# Single-residue variants of a nanobody against a Sphingomonas STAS/SEC14 domain-containing protein

Target, a STAS/SEC14 domain-containing protein from Sphingomonas (possibly one domain of it): MTPRFEIVANPALNLVTITIGGFFAQPDIDVFEQARDAAHRQLRCGPNQQLTLVDMREMMIQSQEAIVGFQRVLNNPATKSKRIAIVTGKTLARMQVERAAERRDVQYFSGEPEEAQTWLLNG

Starting nanobody (VHH): QLQLVESGGGLVQPGGSLRLSCEASGFTFSEHPMGWYRQAPGKQRELVAFILTNGDTIYADSVKGRFTISRDNAKNTVYLQMNSLRPEDTAIYYCATVPANIIAYGGFKSYWGKGTPVTVSS

Predicted starting complex, target first:
Amino acid sequence: MTPRFEIVANPALNLVTITIGGFFAQPDIDVFEQARDAAHRQLRCGPNQQLTLVDMREMMIQSQEAIVGFQRVLNNPATKSKRIAIVTGKTLARMQVERAAERRDVQYFSGEPEEAQTWLLNG
Amino acid sequence: QLQLVESGGGLVQPGGSLRLSCEASGFTFSEHPMGWYRQAPGKQRELVAFILTNGDTIYADSVKGRFTISRDNAKNTVYLQMNSLRPEDTAIYYCATVPANIIAYGGFKSYWGKGTPVTVSS
């Protein structure tokens, strides 16, 4: 249940890869947003041109407060990614993220992250 | 070989200050993010502060405004200035690094020092 994430910037691909898991409270989401923004600054592309891969296979069901917090982060137009691929594992956690990110620039994948990365890089 | 050696911990009264240091060796220090985590008895290890190679900093909400992370690339050293200490800051403080271009929360993929204990008690 411990909230955790890793964010990897790959400037050569204009790509940020996020592995995220556990159960988040609002302070954890605030740290996540700071870290995501710092990873964006490591890229060479301009704003809103980065690609983002999110591996959330280890995410637990989140509280309503956390869902609202993630919605705010995802829907901030200043930091919006060009495309987002989301790798899910559990049905209920997937339903929460689909409600939080009702956007056409987001694609969902089940299974291994390689398919998601291929879609991101070829789109 | 990679080594991280923390120092500067100790016993301090509430409201007091401490400065932690971490001397690093065995890798190109200026190319690695550095951070501080802490673990209180019976609790999981948590992020305190993180500093990237470009000087950007990230703080846990519980320490923001009271703690300041900094680095000195010439001395291969990262610092944590801890002000306005509270009993809830009592923990073992660990210096950590991650591979270049990684930012970690919750201790994933981090290389750790042995830790330096900090006790805040009247």

The site comprises the target's N-terminal loop and first strand (T2 to A9) and a neighboring helical surface (P27 to Q42). In the starting design, CDR3 runs alongside the strand and hydrogen bonds to its backbone, while CDR2 meets the helical surface. Numbering is sequential along each chain rather than by an antibody scheme, and residues belong to the nanobody unless marked as the target's.

All structures and outcomes here are computed predictions, and none rests on a binding measurement. Each variant is made from, and compared with, the best design so far, called the incumbent.

## 1. N101Y

N101Y, in CDR3, is predicted to weaken binding greatly. N101 forms a main-chain hydrogen bond with target A9, whereas the tyrosine variant cannot be placed reliably on the target. The ring may be too bulky for this end of the strand pairing, but its contacts are unknown.

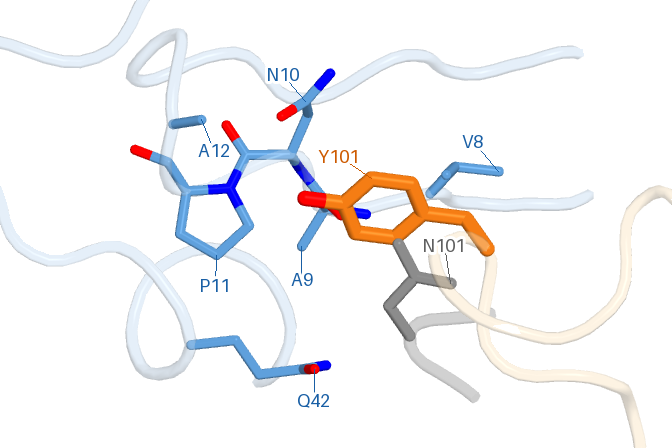
N101Y overlaid on the earlier design's pose near target A9, N10, P11 and Q42, with the old side chain gray, the new one orange and target residues blue. The close-ups each come from a single predicted structure, whose polar contacts are dashed; the text counts only contacts that most of the models share.

## 2. G106W

G106W is computed to be highly unfavorable. This CDR3 glycine only grazes target P3 and R4, and with tryptophan the binding mode becomes uncertain. A plausible inference is that the loop has no room for an indole ring so near the target's N-terminus.

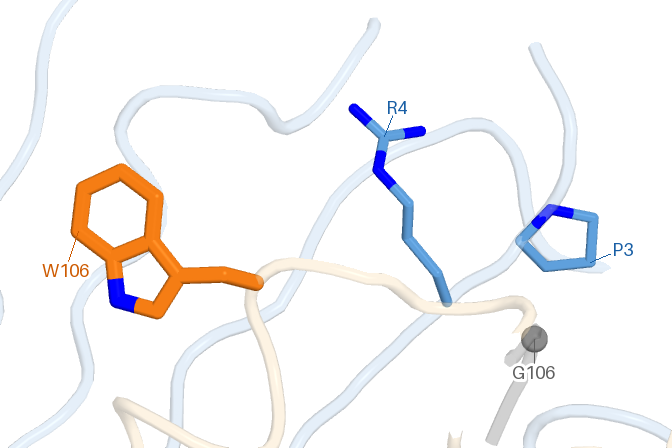
G106W overlaid on the earlier design's pose, beside target P3 and R4.

## 3. D56K

The D56K variant is expected to be a much weaker binder, so the starting design remains the incumbent. D56, in CDR2, forms a salt bridge with target R41, and the lysine variant yields no dependable complex. Reversing the charge probably turns that attraction into repulsion.

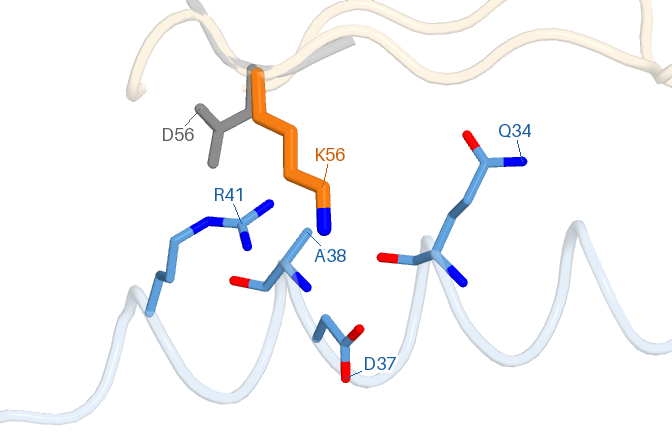
D56K overlaid on the earlier design's pose, with target Q34, D37, A38 and R41.

## 4. I102V

I102V is predicted to strengthen binding and is carried forward. In CDR3, I102 rests against target V8. Valine keeps that contact and also meets target E6, while K109 loses its packing against that glutamate. Valine retains the β-branching that suits an extended strand, and its smaller size may fit the target surface more easily.

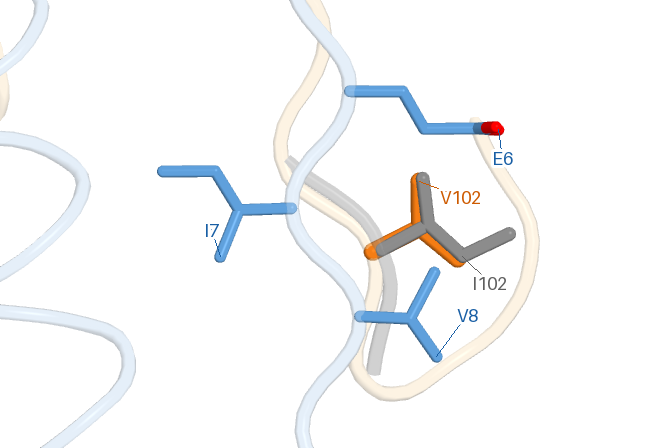
I102V alongside target E6, I7 and V8.

## 5. N101Y

Repeated on the I102V incumbent, N101Y is again predicted to be very harmful. Here the asparagine lies against target A9 as well as bonding to it through the backbone, and tyrosine once more leaves the nanobody without a credible placement. Shortening the neighboring side chain does not appear to make the ring acceptable.

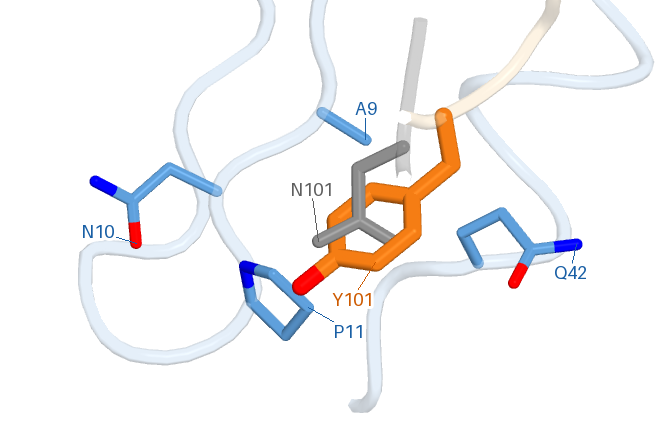
N101Y with target A9, N10, P11 and Q42.

## 6. A104S

A104S is computed to be favorable, making I102V/A104S the incumbent. Alanine and serine alike make only glancing contact with target F5 and E6. Elsewhere in CDR3, K109 gains packing and a salt bridge with target E6, while N101 loses its packing against target A9. The hydroxyl may therefore act indirectly, by adjusting the loop.

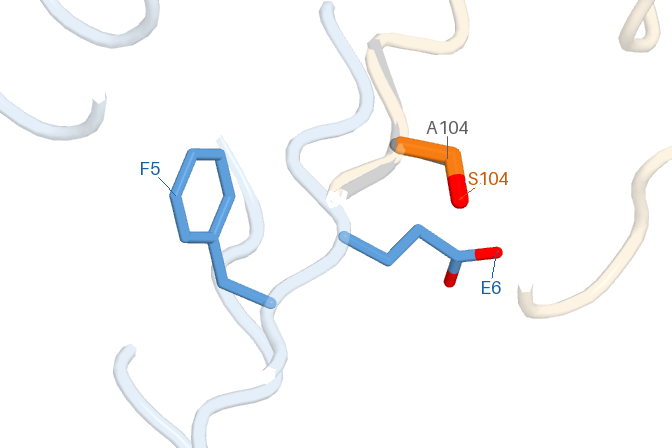
A104S next to target F5 and E6.

## 7. Y105M

Y105M is predicted to weaken binding. Y105, in CDR3, sits among target P3, F5, D28 and V31 and hydrogen bonds to target D28. Methionine keeps the main-chain bond to target F5 and the hydrophobic contacts, and even reaches target F24, but no longer engages target D28. In this background, the added nonpolar contact seems not to make up for the ring and its hydroxyl.

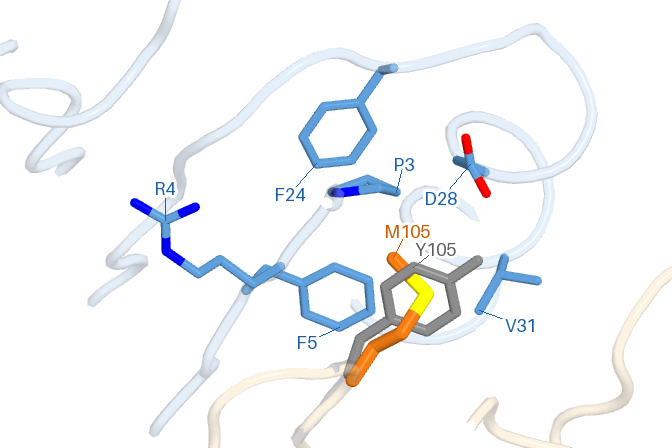
Y105M among target P3, F5, F24, D28 and V31.

## 8. Y105V

The Y105V variant is expected to be a weaker binder than the incumbent. Valine retains the backbone bond and packing with target F5 but gives up tyrosine's contacts with target P3, D28 and V31. Its short side chain cannot span from strand to helix, which is the likely cost in this design.

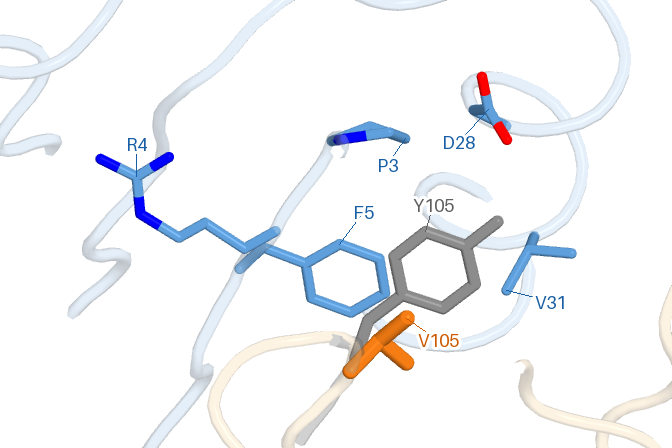
Y105V with target P3, F5, D28 and V31.

## 9. P33N

P33N is predicted to strengthen binding greatly, and the incumbent becomes P33N/I102V/A104S. Neither residue at this CDR1 position contacts the target consistently. In CDR3, however, the A100 backbone gains a hydrogen bond to target Q42, and N101 gains one to the backbone of target A9. Packing is lost between D61 and target P27, and between K109 and target E6. Replacing the rigid proline may let CDR3 settle better against the site.

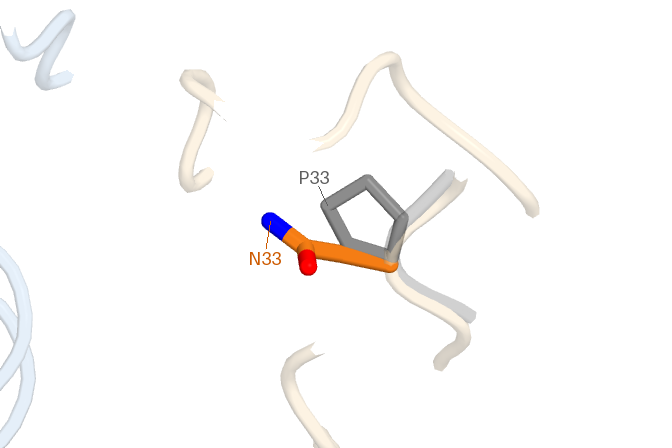
P33N, with no target residue near enough to be drawn.

## 10. L52S

L52S, in CDR2, is computed to be unfavorable. Leucine lies against target A38 and Q42, whereas serine only brushes the latter. D56 gains packing against target R41, but this apparently does not compensate for removing a hydrophobic side chain from the helix face.

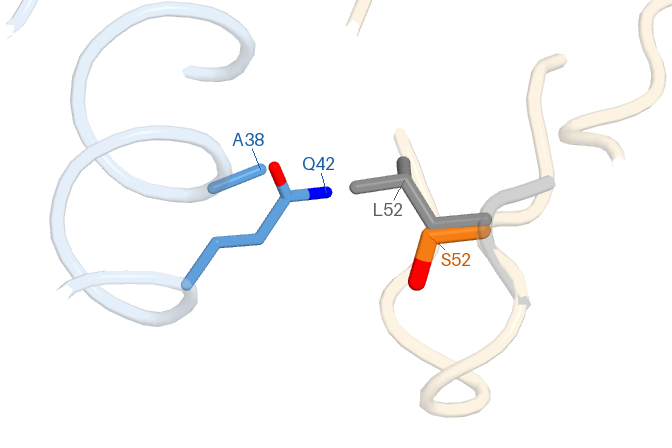
L52S facing target A38 and Q42.

## 11. I58F

A large weakening of binding is predicted for I58F. Both side chains contact target Q34 and A35 from CDR2, but the surroundings change: L52 loses target A38, and the Y59 backbone loses its hydrogen bond to target Q34. The ring may push CDR2 away from the helix. That would seem to outweigh a gained contact between V102 and target V8 and the separation of D61 from the like-charged target D30.

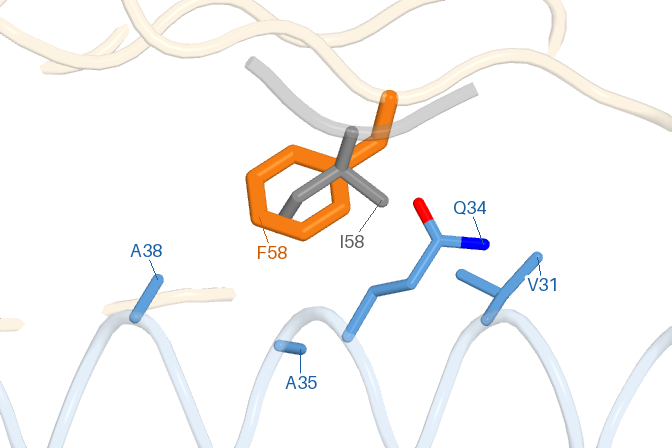
I58F near target V31, Q34, A35 and A38.

## 12. Y105V

On the incumbent carrying P33N, Y105V is predicted to be harmless, though it brings no gain and is not kept. As in variant 8, valine holds on to target F5 and loses target P3, D28 and V31, so these contacts do not explain the different outcome. Possibly the hydrogen bonds that accompany P33N make the interface less dependent on tyrosine.

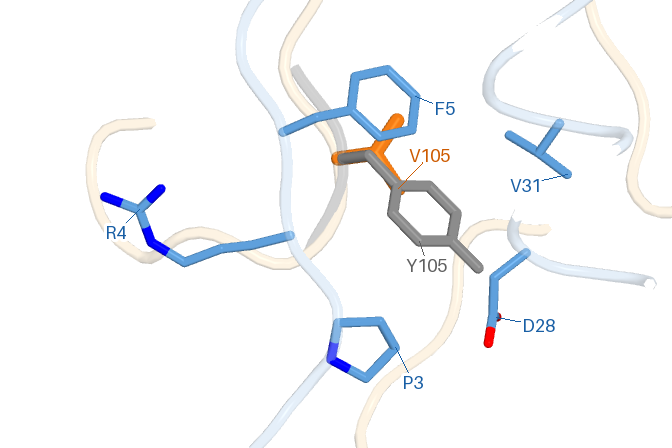
Y105V beside target P3, R4, F5, D28 and V31.

## 13. G106S

G106S is computed to be neutral, and glycine stays. Light contact with target P3 and R4 shifts to target R4 and F5. F108 loses its packing against target E6 and T19, while D61 gains contact with target P27. Taken with G106W, which was made in an earlier background, this suggests a limit on size rather than a strict need for glycine.

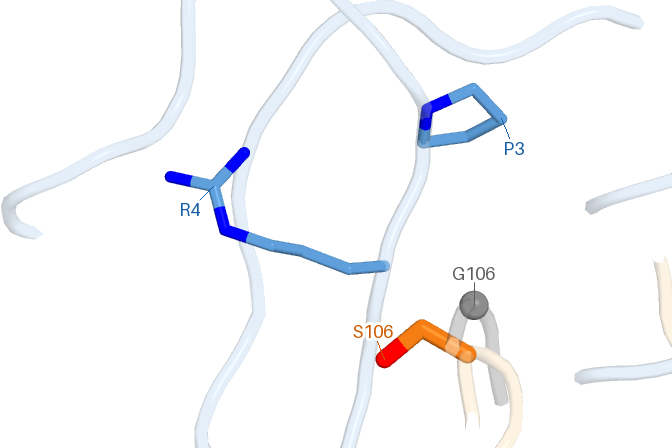
G106S near target P3 and R4.

## 14. K109Y

K109Y leaves predicted binding about the same and is not adopted. In this incumbent, the CDR3 lysine is only marginally in contact with target E6, and tyrosine finds no lasting partner. F108 again loses target E6 and T19. The lysine seems to contribute little here, despite its salt bridge in variant 6.

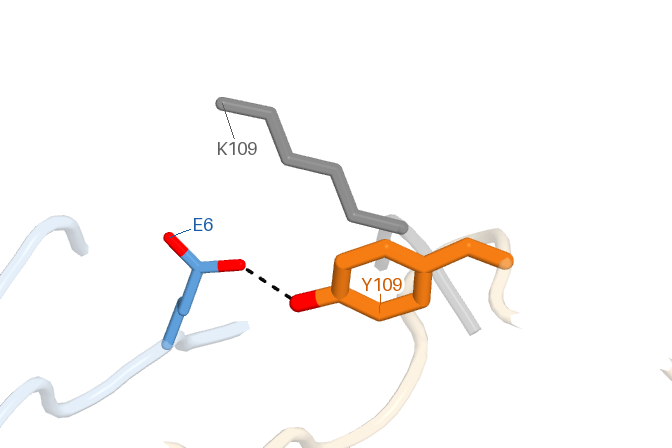
K109Y with target E6.

## 15. F108L

The F108L variant is expected to bind about as well as the incumbent, which is retained. F108, in CDR3, covers target R4, F5, E6 and T19, while leucine merely skims target E6. D61 gains contact with target P27. The contacts do not readily explain this tolerance, and the ring's packing may be worth less than its extent suggests.

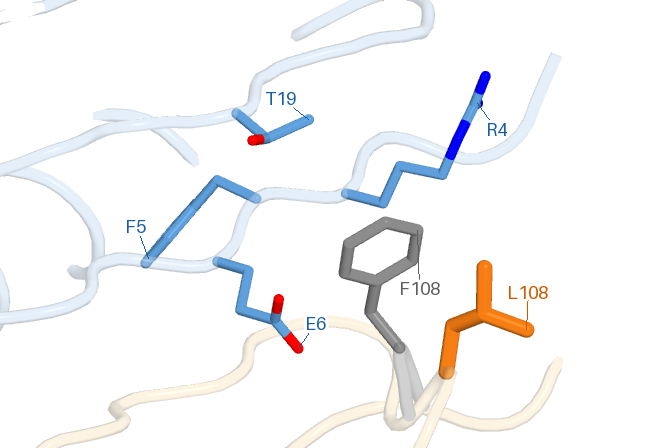
F108L with target R4, F5, E6 and T19.

## Final design and interface preferences

The best design is P33N/I102V/A104S. It is expected to be a much stronger binder than the start, and its interface is modelled with confidence.

Final sequence: QLQLVESGGGLVQPGGSLRLSCEASGFTFSEHNMGWYRQAPGKQRELVAFILTNGDTIYADSVKGRFTISRDNAKNTVYLQMNSLRPEDTAIYYCATVPANVISYGGFKSYWGKGTPVTVSS

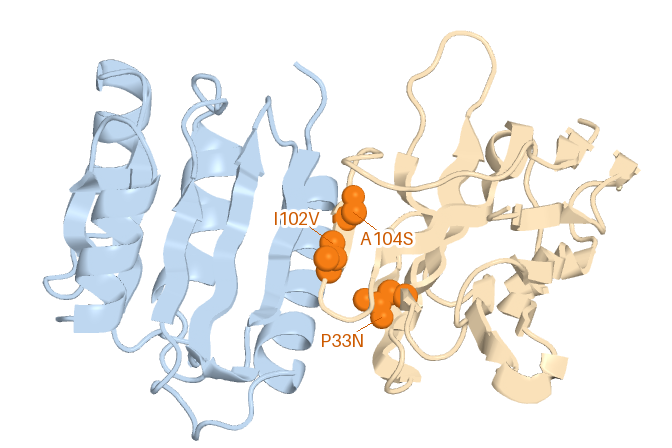
The whole final complex, with the target pale blue, the nanobody pale orange and side chains that differ from the start as orange spheres.

The predictions favor a CDR3 that pairs with the target's first strand, through backbone bonds from N101, I103 and Y105 to target A9, I7 and F5, respectively. I103 also lies against target A35, A38 and A39, although it was never varied. Valine is preferred to isoleucine at 102, serine to alanine at 104 and, most strongly, asparagine to proline at 33. The last two probably act through loop conformation. Tyrosine is the safest choice at 105, where it links strand and helix, though valine is tolerated once N33 is present.

Against the helix, the predictions favor an acidic residue at nanobody position 56, opposite target R41, and medium-sized aliphatic side chains at 52 and 58. Positions 108 and 109 tolerate the replacements tried, and 106 accepts serine. The changes computed to be harmful, and so best avoided, are a positive charge at 56, a small polar residue at 52, and bulky aromatics at 58, 101 or 106.